Tuning a minibinder against MraZ

MraZ is a bacterial transcriptional regulator, and the version used here comes from the Terrabacteria group. The site in question is a largely helical surface bordered by loops and strands, and the binder is a helical protein of 88 residues. All the structures and binding outcomes below are predicted by computer, and none has been measured in a laboratory.

Target sequence: MFLGTYRHAVDAKGRLAIPARLRERLPEGSVISKGAEGCLRIYPPEEWTREQGEQRLTSLSPAEARRLARMMFGAARECEFDAQGRIVLSADHRSYAGISSTAWVVGVNNVIEIWNDEDWRRIGEATPEEYTRVQDQVAERRRSIDR

Starting binder: SEIERKLEKVIDALEIAINNFKEDIKTDSGKTRKNEEFFLKVAQKALEYAKNGELEKVKELLEKYRERARRVSPLIAAHVDFILGLGA

Folding the sequences together gives this model.
């Protein structure tokens, strides 16, 4: 389980420190790739596999399946930490996420997300009302799926 | 037909996996490279079956190596699981 929100500098070579509390829970073979809404995601191996094990894959058109494969595998890299606990964000990852000198490292239960400063302030922050609204939406969706 | 649509998706995904393994082999070494070389051969055989219309042989071959893929590389395993999902 990954928890907490941390703000770290990104150096000129694209290195970003991952907080020790998050890094110590990452299994060997964890993967960094592009996430939804313009973030990056670090996945433990089981979470990476779970992202693909959906029955809806059979309903995809060939063009949709190709697009999904390119998104999933075209940007995926194994995480390698240096002696200071930093990973290198590739130029492609930094461009996708709009990361230059600062990044937010956010534990999101099963994954770690990496956001630029502007996007985190706009998308990642939640008001008390937003927390309640999202929880209600999830409950409604589970009821309609089960019923 | 539904089988022909599945084969089209499986073929495309196998070609993507093969290309990715070939690129990774250029830069990786040791046991990592040997695992990639092994799974390149598996994927090429699966592609041969898929191009011959033999979807069940593709699934049988990939299922045989599914657990080995998971032990040696999460990215290789992801390709295997994705292709199996498309052909399910």
């Amino acid at each position: 389980m990954f928890l907490g929100t941390y703000r770290h500098a990104v150096d000129a070579k694209g290195r970003l420190a991952i907080p020790a509390r998050l890094r110590e829970r990452l299994p060997e073979g964890s993967v960094i790739s592009k996430g939804a809404e313009g973030c990056l995601r670090i996945y433990p191996p089981e979470e990476w596999t779970r992202e693909q094990g959906e029955q809806r894959l059979t309903s995809l058109s060939p063009a949709e399946a190709r697009r999904l494969a390119r998104m999933m595998f075209g940007a995926a890299r194994e995480c390698e930490f240096d002696a200071q606990g930093r990973i290198v964000l590739s130029a492609d990852h930094r461009s996708y996420a709009g990361i230059s000198s600062t990044a937010w490292v956010v534990g999101v239960n099963n994954v770690i997300e990496i956001w630029n400063d502007e996007d985190w302030r706009r998308i990642g922050e939640a008001t008390p009302e937003e927390y309640t609204r999202v929880q209600d939406q999830v409950a409604e969706r589970r009821r309609s799926i089960d019923r | 037909s539904e089988i022909e649509r599945k084969l089209e998706k499986v073929i495309d995904a196998l070609e993507i996996a093969i290309n990715n393994f070939k690129e990774d082999i250029k830069t990786d070494s040791g046991k990592t490279r040997k695992n990639e070389e092994f799974f390149l051969k598996v994927a090429q055989k699966a592609l041969e079956y898929a191009k011959n219309g033999e979807l069940e042989k593709v699934k049988e071959l990939l299922e045989k190596y599914r657990e080995r893929a998971r032990r040696v590389s999460p990215l290789i395993a992801a390709h295997v699981d994705f292709i199996l999902g498309l052909g399910a």

At the start, the binder's helix 1 lies against target Pro62, Ala65 and Arg66, while its helix 4 covers a hydrophobic patch that includes target Trp48, Leu57 and Phe73. Each mutant is made from, and compared with, the best design so far, called the template.

Asp12Trp + Asp81Leu is far less likely to bind, by the model. In the template, binder Asp12 forms a salt bridge with target Arg66, and binder Asp81 only grazes target Thr49. The mutant cannot be placed reliably on the target. Losing the charge pair is a plausible cause, but the two mutations are not tested separately.

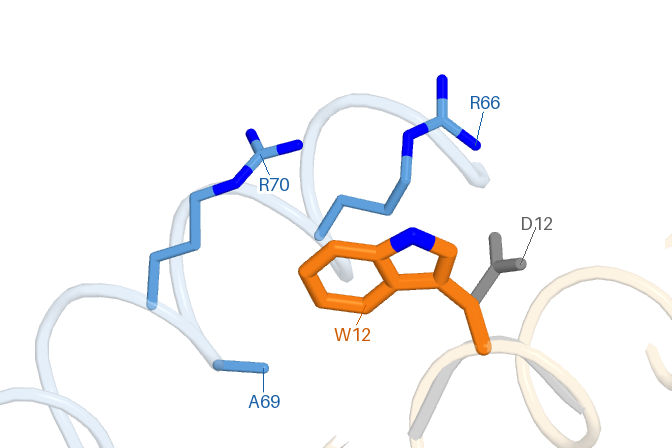
Asp12Trp beside target Arg66, Ala69 and Arg70, with the old side chain in gray, the new one in orange and the target's residues in blue. These views use one predicted model apiece and draw its polar contacts as dashes; a bond that most other predictions lack is treated as absent in the text.

Ile16Asn also makes predicted binding much less likely, and leaves the binder's position uncertain. Binder Ile16, on helix 1, just brushes target Ala69, too light a contact to explain the result. A polar amide may be unwelcome here, or may support the helix less well.

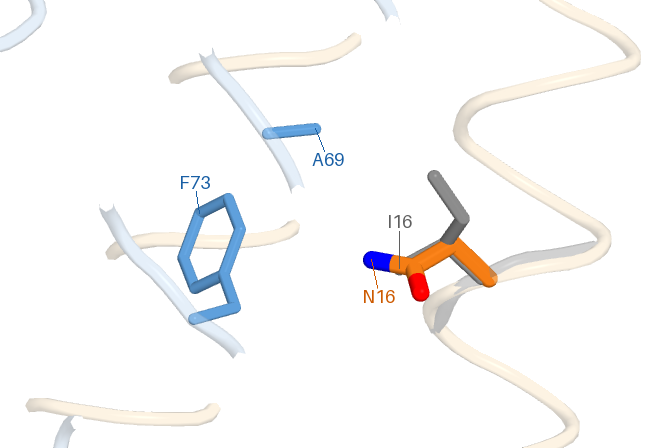
Ile16Asn laid onto the template's pose, near target Ala69 and Phe73.

With Pro74Ile, the model finds binding far less likely. Binder Pro74, at the start of helix 4, rests against target Gly29, Val31 and Pro45. The mutant has no dependable placement, perhaps because branched isoleucine fits poorly where the compact ring sits.

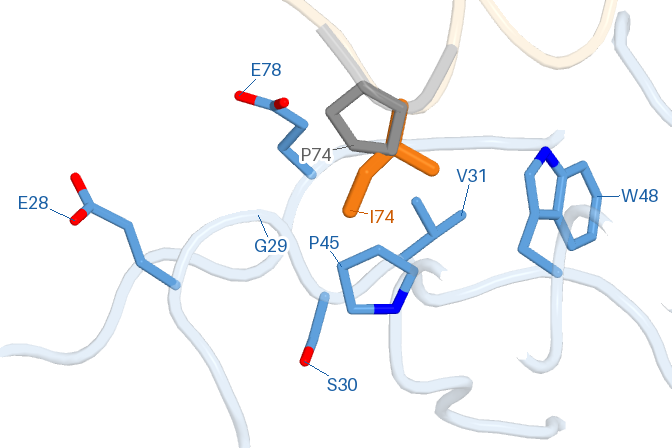
Pro74Ile laid onto the template's pose, among target Gly29, Val31, Pro45 and Trp48.

Lys9Ser lowers the predicted chance of binding. From helix 1, binder Lys9 hydrogen-bonds to the backbone of target Thr58 and Leu60 and lies along Ser61, Pro62 and Ala65. No trustworthy complex emerges with serine, which is probably too short to do either job.

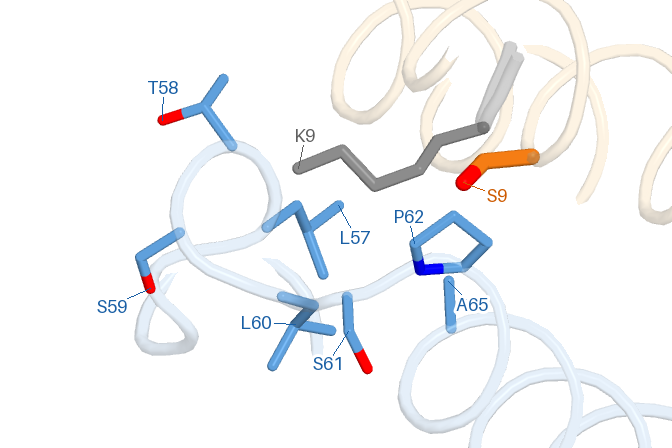
Lys9Ser next to target Thr58, Leu60, Ser61, Pro62 and Ala65.

Lys9Trp + Pro74Leu is much less likely to bind in the model, which settles on no clear arrangement. The binder gives up both the lysine that reaches the target backbone and the proline against target Pro45. Either loss could be responsible.

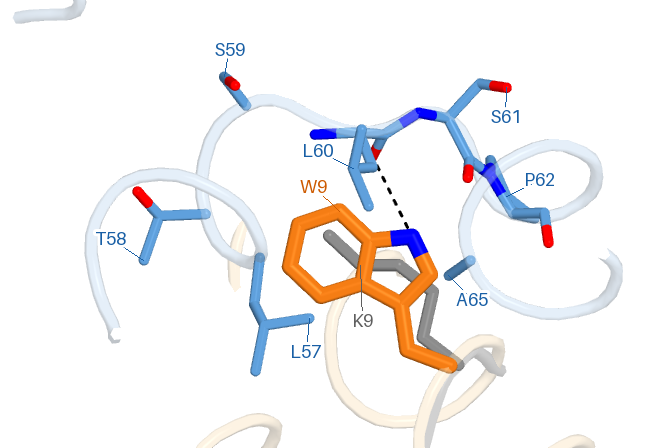
Lys9Trp beside the target stretch from Leu57 to Pro62, and Ala65.

For Leu75Tyr + His79Leu, the computed likelihood of binding falls sharply. On the template's helix 4, Leu75 touches target Val31, Trp48 and Glu78, and binder His79 meets target Phe73. Tyrosine may be too bulky, but with two mutations and no reliable structure, that remains a guess.

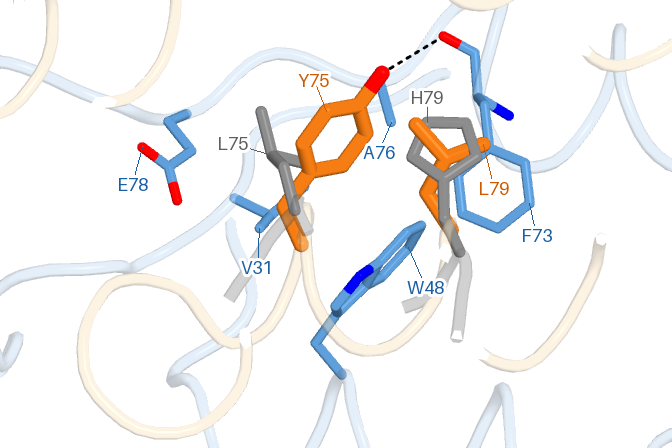
Leu75Tyr + His79Leu with target Val31, Trp48, Phe73 and Glu78.

Asp28Leu is more likely to bind, by the model, and becomes the template. Binder Asp28 sits in a loop and makes no lasting contact, whereas leucine leans on target Glu78 and Glu80. The swap probably removes a negative charge from an acidic neighborhood while offering a nonpolar surface to the glutamates' carbon chains. Binder Asn20 and Ser29 also gain hydrogen bonds, to the target's Phe73 backbone and Glu80 respectively, although contacts with target Val31 and the bond to Thr58 are lost.

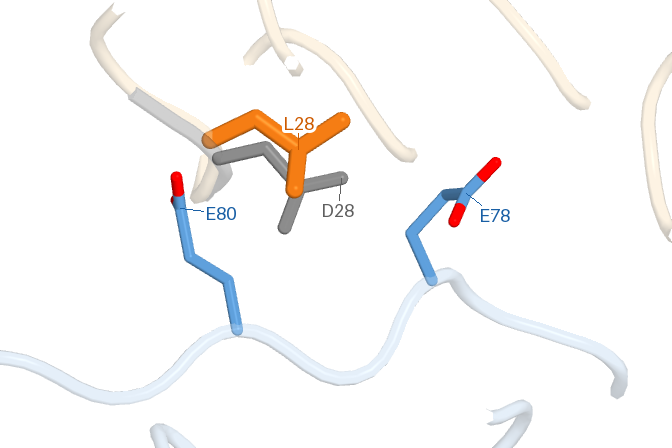
Asp28Leu near target Glu78 and Glu80, with the old binder laid onto the new pose.

Arg5Ile + Glu36Tyr raises the predicted likelihood of binding, and both mutations are carried forward. On binder helix 1, Ile5 sits against target Pro62, which arginine only skimmed. On helix 2, Glu36 held a like charge close to target Glu78, while tyrosine lies against that residue and hydrogen-bonds to it. The bond to target Thr58 returns as well. Trading repulsion for a hydrogen bond is an appealing explanation, though this mutant cannot divide the credit.

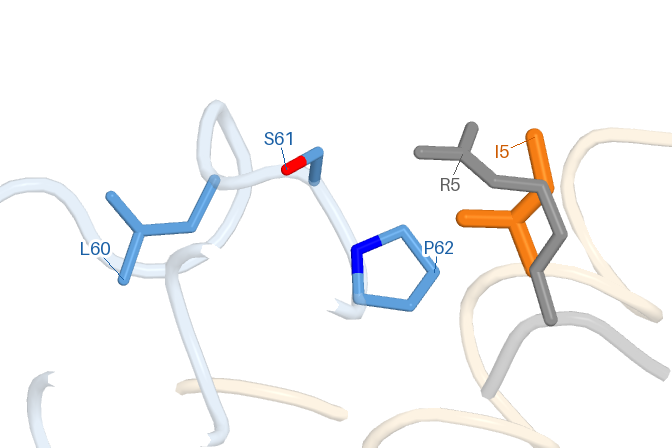
Arg5Ile beside target Leu60, Ser61 and Pro62.

His79Phe leaves the design about as likely to bind in the model, so the template keeps its histidine. Either ring rests on target Phe73, suggesting that both suit the spot. Elsewhere, binder helix 1 gains some contacts and helix 4 loses some.

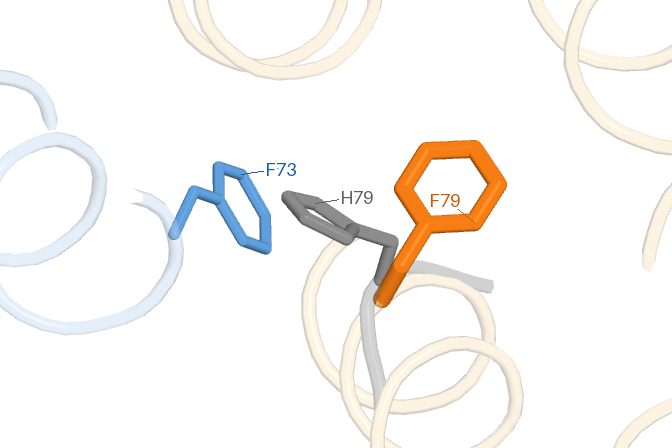
His79Phe against target Phe73.

Binding is predicted to be far less likely with Leu75Asp + Phe82Ile, for which no convincing complex forms. The template's Leu75 lies among target Val31, Trp48 and Ala76 to Glu78, and its Phe82 nestles among target Leu57, Leu68, Ala69, Met72 and Phe73. Placing an acid near target Glu78 and shrinking a hydrophobic anchor could each be costly.

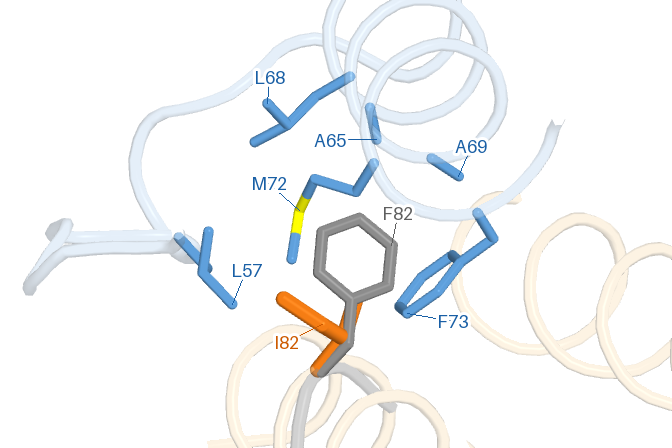
Phe82Ile laid onto the template's pose, among target Leu57, Leu68, Ala69, Met72 and Phe73.

Tyr36Leu is less likely to bind, according to the model. Leucine cannot make the binder tyrosine's hydrogen bond to target Glu78, and hardly reaches that residue. This suggests that tyrosine contributes more than the mere absence of a negative charge.

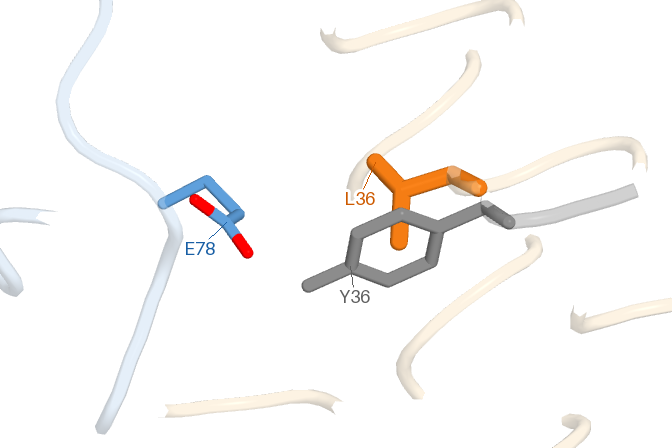
Tyr36Leu next to target Glu78.

Pro74Ala + Gly85Ala makes no real difference to the predicted chance of binding, and is not kept. On binder helix 4, Ala74 holds on to target Pro45 but loses Gly29, while Ala85 settles against target Leu57, which glycine scarcely met. The two effects may cancel, or both may be small.

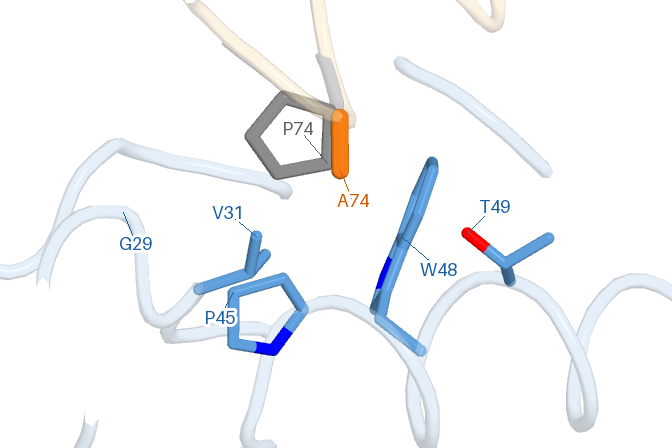
Pro74Ala with target Gly29, Val31, Pro45 and Trp48.

The model makes Leu28Ile + Leu75Trp far less likely to bind. Binder Ile28 loses leucine's hold on target Glu78 and Glu80. Binder Trp75 touches target Phe73 and Ala76 but gives up Val31, Trp48, Arg77 and Glu78. Other binder contacts with target Glu78 fade too, so one or both new shapes seem to unsettle this region.

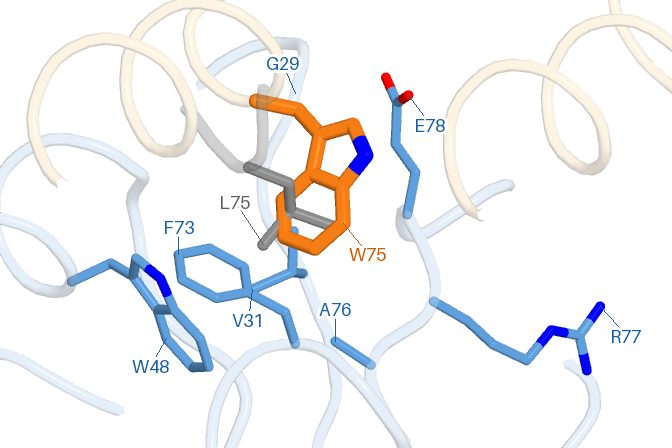
Leu75Trp among target Val31, Trp48, Phe73, Ala76 and Glu78.

Leu28Trp reduces the modelled likelihood of binding. Tryptophan still touches target Glu78 and Glu80, but binder Thr32 and Tyr36 no longer lie against Glu78. The large ring may keep its own contacts at its neighbors' expense.

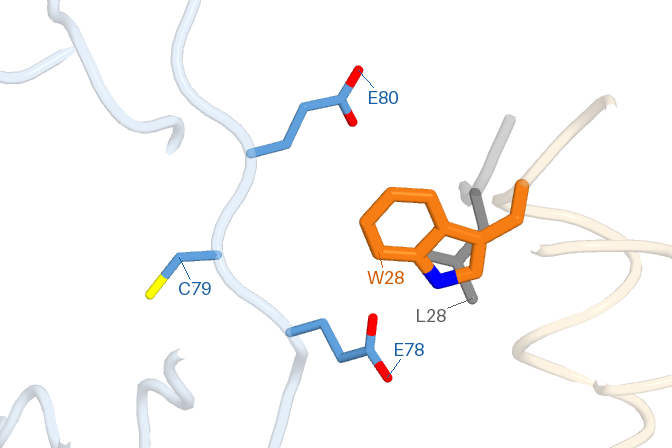
Leu28Trp beside target Glu78, Cys79 and Glu80.

Lys9Phe + Pro74Gln is predicted to be much less likely to bind. Binder Phe9 stays against target Ser61 and Pro62 but cannot hydrogen-bond to the backbone. Binder Gln74 keeps target Pro45, loses Gly29 and adds a hydrogen bond to Thr49. A penalty for losing lysine would fit the other mutants at position 9, though glutamine may share the blame.

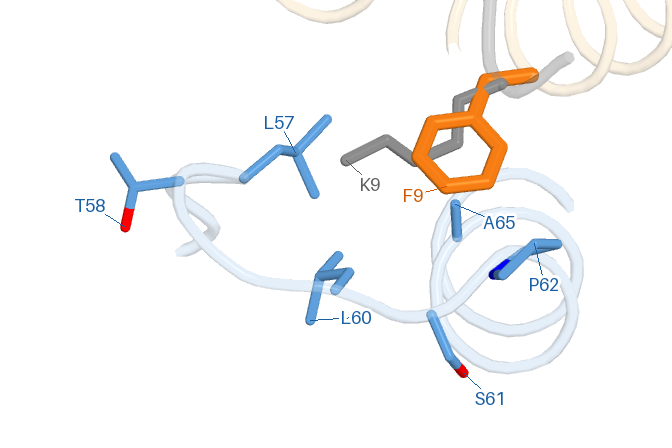
Lys9Phe near target Thr58, Leu60, Ser61 and Pro62.

Asp24Asn is far more likely to bind, by the model, and becomes the template. Binder Asp24, on helix 1, has no stable partner, but asparagine hydrogen-bonds to the backbone of target Ala76 and Glu78 and rests against Arg77. The two side chains are nearly the same size, so the likely difference is that the amide can donate hydrogen bonds and brings no negative charge toward target Glu78. Nearby, binder Asn20 gains a bond to the backbone of target Ala76, and the backbone of binder Glu23 bonds to target Arg77. Some contacts are lost, including a salt bridge between binder Glu8 and target Arg66.

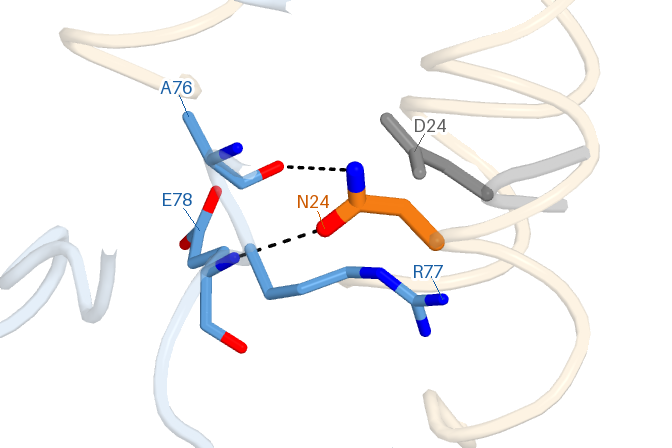
Asp24Asn alongside target Ala76, Arg77 and Glu78.

With Ile5Glu, predicted binding is about as likely as before, and isoleucine stays. Both binder side chains touch target Pro62, so this contact seems to tolerate quite different chemistry.

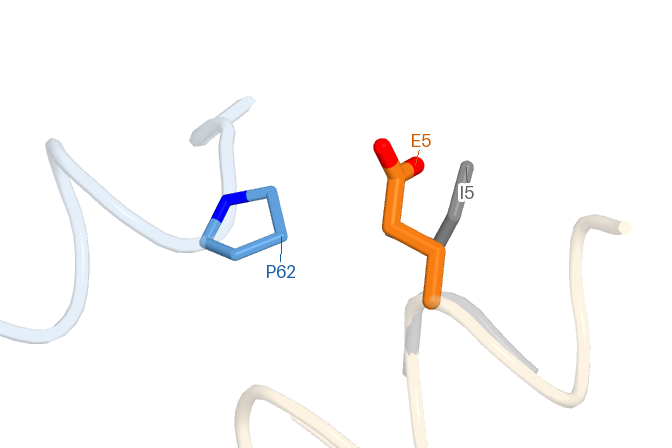
Ile5Glu against target Pro62.

Phe82Trp leaves the computed chance of binding essentially unchanged, and is not adopted. The binder's larger ring keeps target Leu68, Ala69, Met72 and Phe73, and exchanges Leu57 for Arg56, Leu60 and Ala65. The patch appears to accept either aromatic, with no reward for the wider reach.

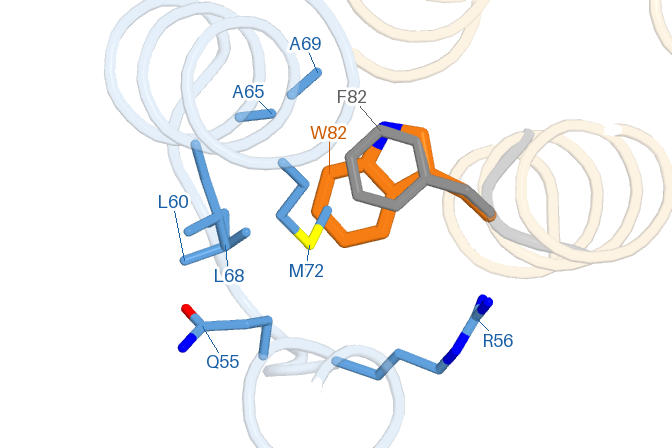
Phe82Trp among target Arg56, Leu60, Ala65, Leu68, Ala69 and Met72.

The best design of the series carries Arg5Ile + Asp24Asn + Asp28Leu + Glu36Tyr, and by the model it is far more likely to bind than the start.

Final binder: SEIEIKLEKVIDALEIAINNFKENIKTLSGKTRKNYEFFLKVAQKALEYAKNGELEKVKELLEKYRERARRVSPLIAAHVDFILGLGA

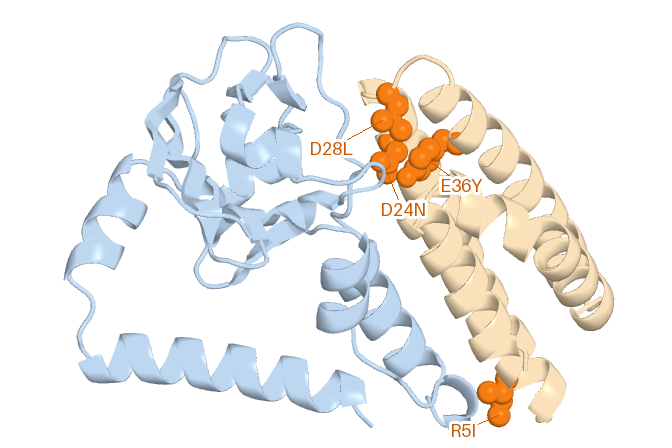
The whole final complex, with the target in pale blue, the binder in pale orange and the side chains that differ from the start as orange spheres.

The predictions favor a binder that pairs hydrogen bonds to the MraZ backbone with well-fitted hydrophobic packing. On binder helix 1, that means Lys9 reaching target Thr58 and Leu60, Asn24 reaching target Ala76 and Glu78, nonpolar Ile16 between them, and probably Asp12 opposite target Arg66. On helix 4, they favor an aromatic ring at 82 for the patch around target Met72 and Phe73, a compact residue at 74 and probably leucine at 75, although that position changes only in double mutants. Facing target Glu78 and Glu80, they favor uncharged binder side chains, with leucine at 28 and a hydrogen-bonding tyrosine at 36. Binder positions 5 and 79 allow some choice. The predictions argue against acids at binder positions 24, 28 and probably 36, against replacing Lys9, and against extra bulk at 28, 74 and probably 75.